# Mutations in a minibinder against a MaoC family dehydratase

The target is a MaoC family dehydratase from Chloroflexota.

Target sequence: MRVGETLMTLEDMQRYVDTEAPPHVVHVERELVQRFVDAVQDPNPLWTDEQYAGATRWKGTIVPPYMFCALMTITKYSPETGVIPLPAPNIPLPRRNVLEGEETWEFFEPLRVGDVITSRVRLSDVKVRAGRLGEMFILTYEAESVNQRGELVARSSNTIVNY

Starting binder sequence: MTEEERAALAAALEKRREQILALKRKMGAYMNEEAEDSPSSRLPFKVRIKTFRIPDDDDDDDDDDDEEEAGRRGFRFAVVVTIEPLDDDE

The predicted pose of the binder on its target:
């Protein structure tokens, strides 16, 4: 039966592996950091007290590393229901529903106010898994973020379940 | 920041509130413990955030809240945050 129906197979989806979104650029502005720190009520002197932070291994205040998820989500992201929170490549999905899965983050150089971050996100893997609802597609996206000096700031992996 | 950017920040924080609170608590304590003066400026950890929502075919609660919450919150949801230090030989 081929009447008006097109099904995406695993093989079809795997052709999109390594598809990369355009680079996403964020400027780390003081107001953004201050509003984030205030909103989450984080008084940690590592990001709020220049004198305290100056005596640490970082020699000055740094951006809370966990703010990074907000930066990837906030900037030019226009949320569509069921879309990955990072600006990911536009890829046709074989199923109607999307759930966020696992995220991993590795942090390297700390961020500071005034940094310019360029991030690149790509589809790195597609797998199929049997579930209660039949086949589920597991899509893995990987991102790397570098600062204006070319130093690696963070690397992340994010999965979604397409069912 | 523009008004649109502020609204996007507020929405993102509310959407991920529990995850952010867990990260704040766990990462803050770890960072302060590792803040001693050192020749390395690199952050000394890897973070794993596991968000687990399972679709259920027979979920008769099938998003029966108002449509917005049912569509995004009608499934079971768990967030696990793990902070892993770098190995000692690093």
């Amino acid at each position: 039966m081929r009447v008006g129906e097109t099904l995406m197979t695993l093989e079809d989806m795997q052709r999109y592996v390594d598809t990369e979104a355009p680079p996403h650029v964020v400027h780390v502005e003081r107001e953004l950091v201050q509003r984030f720190v205030d909103a989450v009520q984080d008084p940690n002197p590592l990001w709020t007290d220049e004198q305290y932070a100056g005596a640490t291994r970082w020699k000055g205040t740094i951006v809370p590393p966990y703010m990074f998820c907000a930066l990837m989500t906030i900037t030019k992201y226009s949320p569509e229901t069921g879309v990955i929170p990072l600006p990911a490549p536009n890829i046709p999905l074989p199923r109607r529903n999307v759930l966020e899965g696992e995220e991993t983050w590795e942090f390297f150089e700390p961020l500071r106010v005034g940094d310019v971050i360029t991030s690149r996100v790509r589809l790195s893997d597609v797998k199929v898994r049997a579930g209660r609802l039949g086949e589920m597609f597991i899509l893995t996206y990987e991102a790397e973020s570098v600062n204006q000096r070319g130093e690696l700031v963070a690397r992340s992996s994010n999965t979604i379940v397409n069912y | 920041m523009t008004e649109e950017e502020r609204a996007a920040l507020a929405a993102a924080l509310e959407k991920r509130r529990e995850q952010i609170l867990a990260l704040k608590r766990k990462m803050g304590a770890y960072m302060n413990e590792e803040a001693e003066d050192s020749p390395s400026s690199r952050l000394p950890f890897k973070v794993r955030i596991k968000t687990f929502r399972i679709p259920d075919d027979d979920d008769d609660d099938d998003d029966d809240d108002d449509e917005e919450e049912a569509g995004r919150r009608g499934f079971r949801f768990a967030v696990v945050v793990t902070i892993e230090p770098l190995d000692d030989d690093e």

All structures and binding effects described here are predictions from modelled interfaces, not measurements.

## K24->N

K24, in the binder's first helix, hydrogen-bonds to the backbone of target V40 and Q41 and lies against D42 and Y66. For K24->N, predicted binding is much lower than for the starting design. The variant cannot be placed reliably on the target. Asparagine is shorter than lysine and uncharged, so it probably cannot reach the same backbone oxygens.

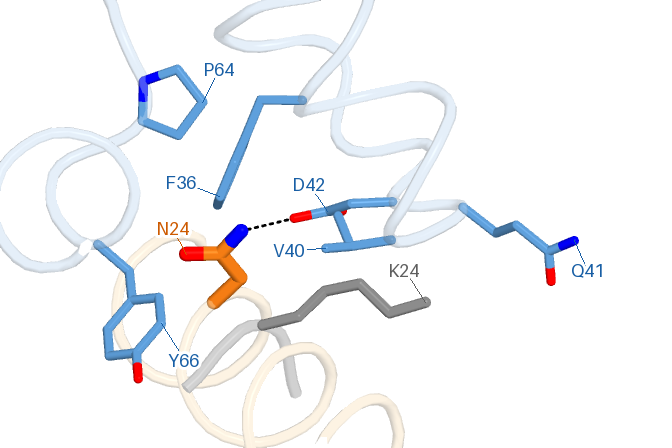
K24->N near target V40, Q41, D42 and Y66, with the old side chain gray, the new one orange and target residues blue. The close-ups each come from a single predicted structure, whose polar contacts are dashed; the text follows the consensus of the predictions, so the two can differ.

## K46->R

Binder K46 lies in the first strand, against target E106. With K46->R in place, predicted binding rises, and the variant becomes the current lead. Arginine forms a salt bridge with E106 and also reaches target T104. Its broad guanidinium group probably engages the carboxylate better than lysine does, outweighing some packing lost at binder L43 and F45.

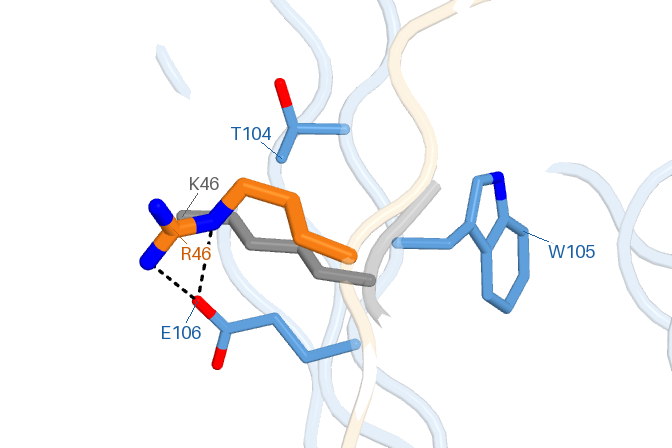
K46->R beside target T104, W105 and E106.

## R6->T/A8->K/L9->I/M27->Y

In the binder's helix, R6 pairs with target E31 and sits near R35, A8 touches V83, L9 meets R35, L71 and V83, and M27 rests against P65, Y66 and F107. The model indicates severely impaired binding for this combination. No dependable complex emerges. A rigid tyrosine may fit poorly where flexible methionine sat, but the changes near the helix's start could equally be responsible.

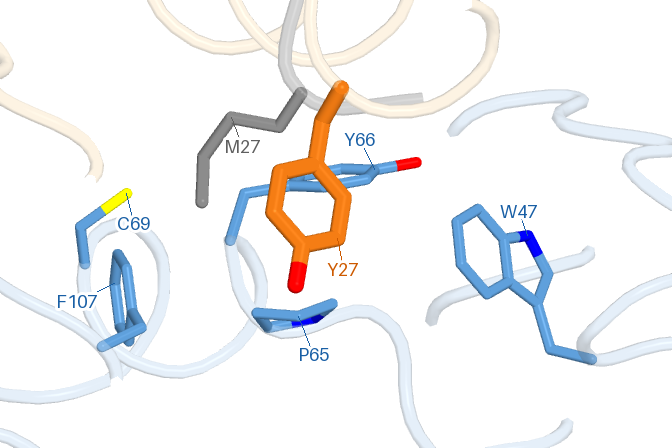
M27->Y among target W47, P65, Y66, C69 and F107.

## S40->E

S40, in the binder loop between helix and strand, has no consistent partner in the current lead. The S40->E variant is predicted to be a weaker binder than that lead. Glutamate lies against target R57 without forming a salt bridge, while binder N32 and E34 lose hydrogen bonds to target N44 and R57. The new contact seems to unsettle neighbouring ones.

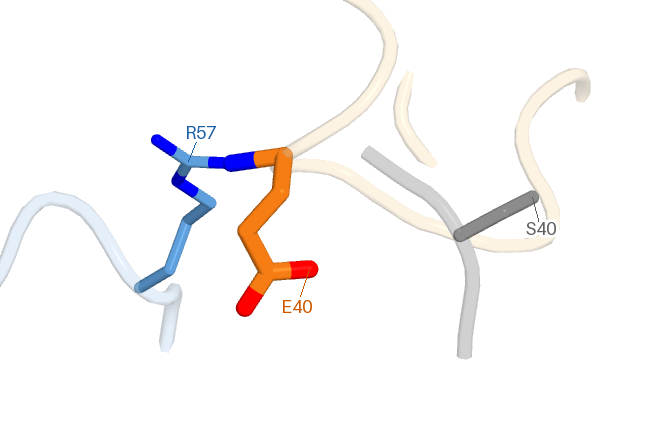
S40->E near target R57, with the old binder superimposed on the new pose.

## I20->Y/M31->S/E34->Q/P44->K

Along the binder's helix, I20 contacts target V40 and A70, M31 contacts W58 and P65, and E34 forms a salt bridge with R57. Binder loop residue P44 rests on target F108. These mutations sharply compromise predicted affinity.

Y20 trades target V40 for F36 and hydrogen-bonds to the A70 backbone, S31 touches only W47, and K44 makes a backbone bond to F107. Q34 still hydrogen-bonds to target R57 but cannot pair charges with it. Lost hydrophobic cover and the missing salt bridge are both plausible causes.

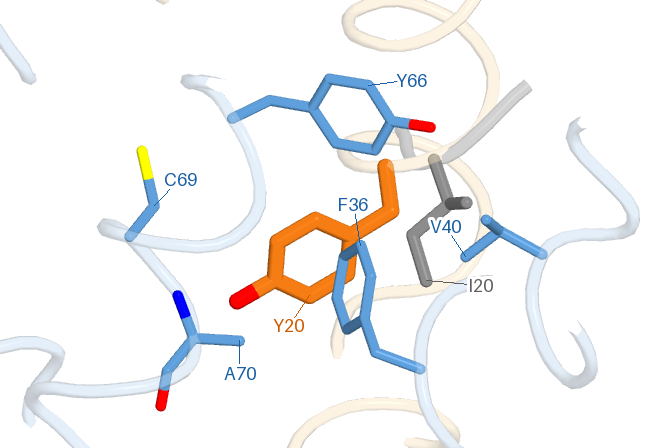
I20->Y among target F36, V40, Y66, C69 and A70.

## R72->E

Binder R72 is a loop residue with no lasting hold on the target. For R72->E, predicted binding is essentially steady, and the current lead stays. Glutamate also finds no partner, which probably explains why the charge reversal matters so little.

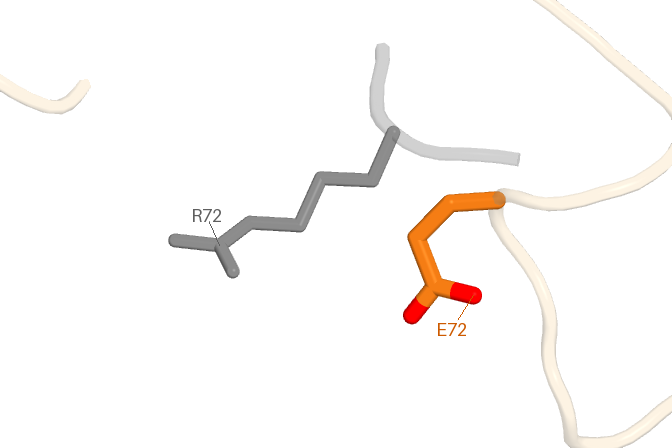
R72->E, with the old binder superimposed on the new pose and no target residue close enough to draw.

## I49->E

I49, in the binder's first strand, pairs its backbone with target E103 and sets its side chain against C69 and E103. With I49->E in place, predicted binding falls steeply. The backbone pairing survives, but the side chain leaves target C69 for W105 and brings a negative charge close to E103. Repulsion between carboxylates at a formerly nonpolar contact is the likely cost.

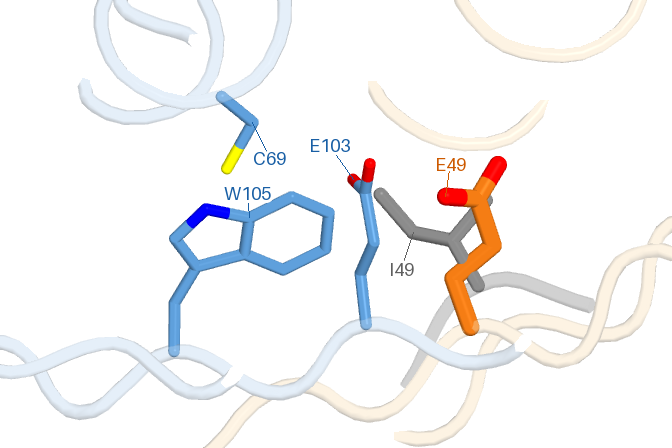
I49->E beside target C69, E103 and W105.

## L21->E/P44->S/E68->Y

Binder L21, in the helix, and E68, in a loop, have no regular target partners, while P44 rests on target F108. The model indicates improved binding for these mutations, which join R46 in the current lead.

E21 only grazes target V40, S44 grazes F107, and Y68 makes no persistent contact. Elsewhere, binder L13 gains target V40, and binder A35 and S38 engage R57. Replacing proline may let the loop settle, but the new side chains' contacts do not explain the gain, and no mutation can be credited alone.

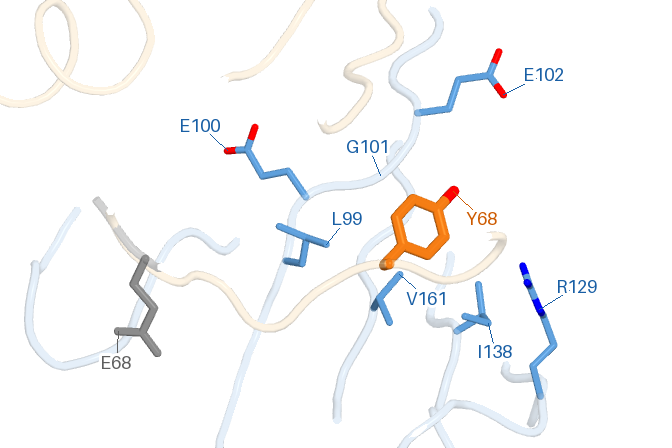
E68->Y near target L99, E100, G101, E102 and R129, with the old binder superimposed on the new pose.

## L9->F/K24->N/E34->K

In the binder's helix, L9 lies against target R35, K24 bonds to the V40 backbone beside D42 and Y66, and E34 forms a salt bridge with R57. Set against the current lead, this variant is a weaker binder in the prediction.

The binder shifts on the target. F9 settles among target L32, F36, M67, A70 and L71, while N24 bonds to D42 and the Y66 backbone in place of V40. K34 keeps its backbone bond to target R57 but loses the salt bridge. The phenylalanine's hydrophobic contacts may partly offset the polar losses, since the predicted drop is milder than for K24->N alone, although the parent design also differs.

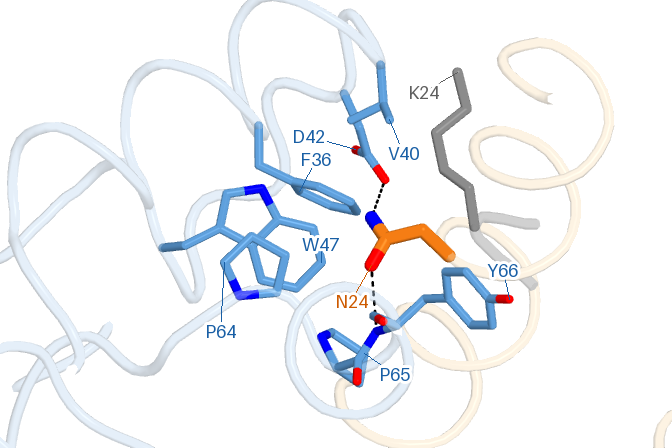
K24->N near target F36, V40, D42 and Y66.

## R16->K/E34->W/R42->Q/L43->V

Binder R16, E34 and R42 form salt bridges with target E103, R57 and E109, respectively. Binder L43, in the loop before the strand, nestles among target W58, F107, F108 and P110 and bonds to the F108 backbone. The mutations greatly compromise computed affinity.

The salt bridges disappear: K16 turns to the backbone of target C69 and A70, W34 lies against W58, and Q42 only skims F108. V43 retains just target W58, probably because valine is too short to fill the site. Any of these losses could contribute.

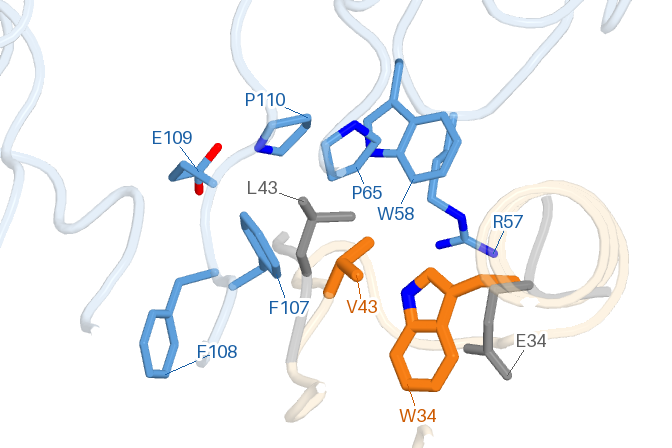
L43->V and E34->W near target R57, W58, P65, F107, F108 and P110.

## M31->L/E67->I/L86->I

Binder M31 covers target W58 and P65. In the binder's loops, E67 has no stable partner and L86 touches target E106 and F108. For this variant, predicted binding is about level, so the current lead is retained. L31 preserves methionine's contacts and adds target W47, I86 keeps the same partners, and I67 remains unengaged. Similarly sized hydrophobic side chains appear interchangeable at 31 and 86.

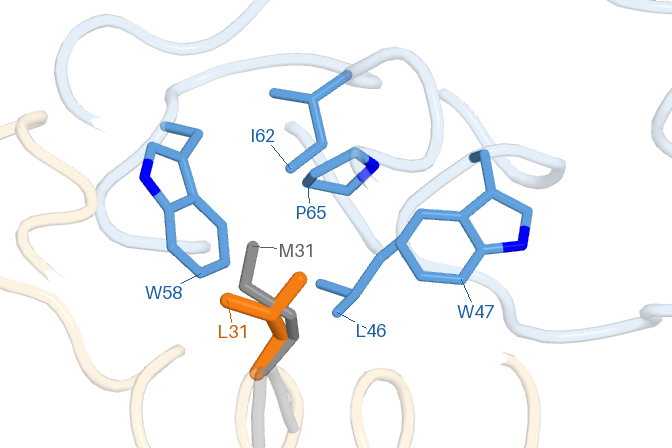
M31->L among target L46, W47, W58, I62 and P65.

## R72->E in the lead carrying E21, S44 and Y68

Binder R72 still has no regular target partner in this background. With R72->E in place, predicted binding stays roughly level, and the mutation is not kept. Glutamate again makes no lasting contact, consistent with a position outside the interface.

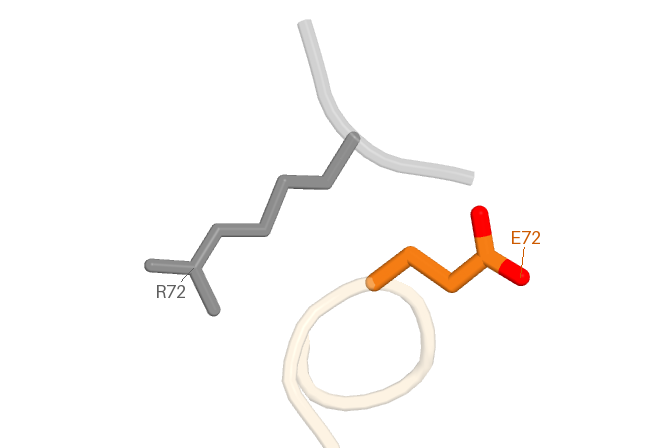
R72->E, with the old binder overlaid on the new pose and no target residue near enough to show.

## R16->A/K24->M/E69->I/G71->A

Binder R16 pairs with target E103, and K24 bonds to the V40 backbone. In a later binder loop, E69 is unengaged and the G71 backbone bonds to target Y163. The model indicates heavily impaired binding.

A16, I69 and A71 make no consistent contacts. M24 lies against target F36, V40 and Y66, but cannot donate lysine's hydrogen bond. Nonpolar packing apparently fails to replace the lost polar anchors, although their separate contributions are unresolved.

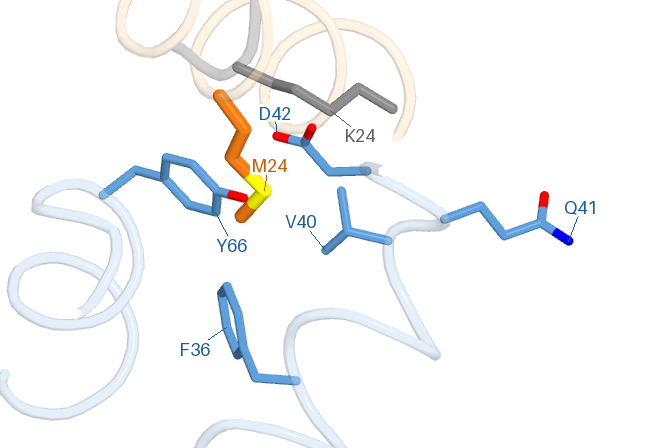
K24->M among target F36, V40, Q41, D42 and Y66.

## M27->G/S41->I/E69->Y

Binder M27 rests on target P65 and Y66, binder S41 makes a backbone hydrogen bond to target W58, and binder E69 has no fixed partner. This variant is predicted to be a far weaker binder than the current lead. Its position on the target is uncertain. Glycine removes a hydrophobic side chain and tends to destabilise helices, while branched isoleucine may crowd the loop. Either could account for the result.

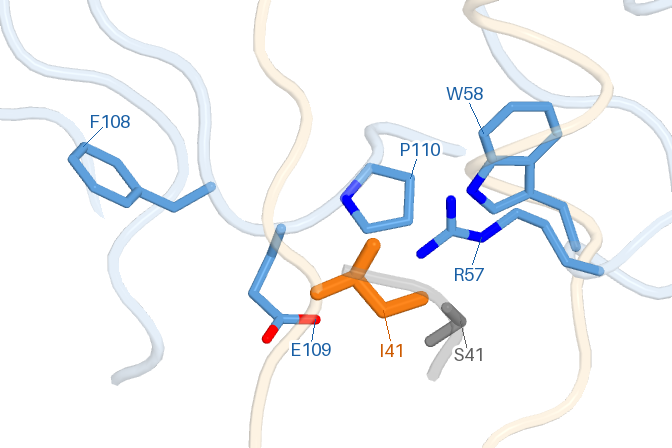
S41->I near target R57, W58, F108, E109 and P110, with the variant superimposed on the earlier design's pose.

## G28->S/S41->W/D66->R/E69->W

G28, in the binder's helix, brushes target N44 and W47, and S41 bonds to target W58. Binder loop residues D66 and E69 are unengaged. The mutations strongly compromise modelled affinity.

S28 gains a hydrogen bond to target D42, R66 stays free, and W69 just reaches R132. W41 lies against target R57 and K59 without the W58 bond, and binder A35 loses its backbone pairing with R57. As with isoleucine, bulk at 41 may disrupt the loop, though neither substitution is tested alone.

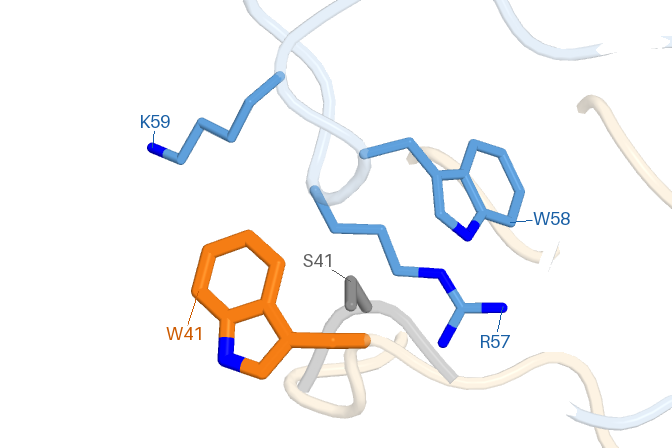
S41->W beside target R57, W58 and K59.

## A8->I/F45->Y/R48->N/I49->V

Binder A8, in the helix, has no consistent contact. In the binder's strand, F45 touches target P65 and F107, R48 skims E102, E103 and T104, and I49 lies against E103. The backbones of F45 and I49 pair with target F107 and E103. For this variant, predicted binding is higher, and it becomes the current lead.

I8 reaches target Y77, and N48 hydrogen-bonds to T104. Y45 and V49 preserve the strand pairing, although Y45 leaves target P65. Binder S41 gains target E109 and P110, while binder L43 loses some packing. The gain plausibly comes from adding contacts around an intact strand, but cannot be assigned to one mutation.

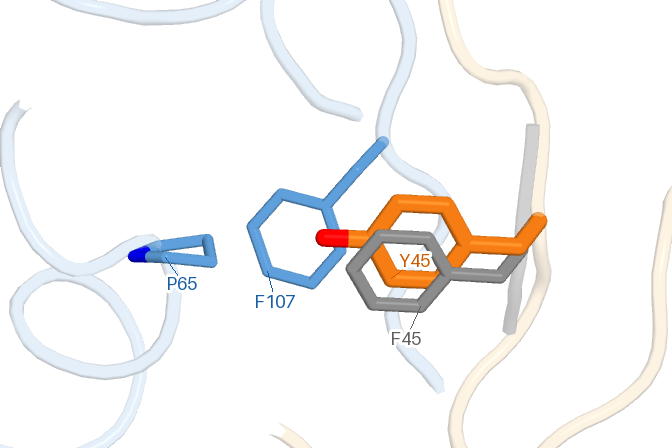
F45->Y beside target P65 and F107.

## The final design

This last variant is the best overall, with a confidently modelled interface and far better predicted binding than the start. It carries A8->I/L21->E/P44->S/F45->Y/K46->R/R48->N/I49->V/E68->Y.

Final binder sequence: MTEEERAILAAALEKRREQIEALKRKMGAYMNEEAEDSPSSRLSYRVNVKTFRIPDDDDDDDDDDDEYEAGRRGFRFAVVVTIEPLDDDE

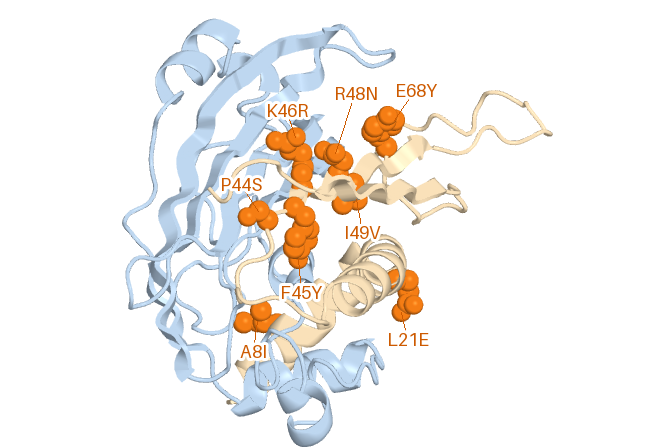
The final complex, with the target pale blue, the binder pale orange and side chains that differ from the start shown as orange spheres.

## What the target wants from a binder

The predictions favor a helix with hydrophobic side chains at binder positions 9, 13, 20, 23, 27 and 31, covering target F36, V40, W58, P65, Y66 and A70. They favor long, basic residues alongside: lysine at 24 for the target's V40 backbone and, less directly shown, arginine at 16 for E100 and E103. In the following loop, they favor small serine at 41 and leucine at 43, with backbone bonds to target R57, W58 and F108.

They also favor a binder strand paired with target E103, W105 and F107. Arginine at 46, facing target E106, is the only gain traced to a single mutation. An aromatic residue at 45, asparagine at 48 and valine or isoleucine at 49 suit this strand, while the charge at 72 appears unimportant.

The clearest changes to avoid are asparagine at 24 and glutamate at 40 or 49. Replacing R16, E34 or M27, shrinking M31 or L43, and enlarging S41 also accompany predicted losses, though only in combination with other mutations.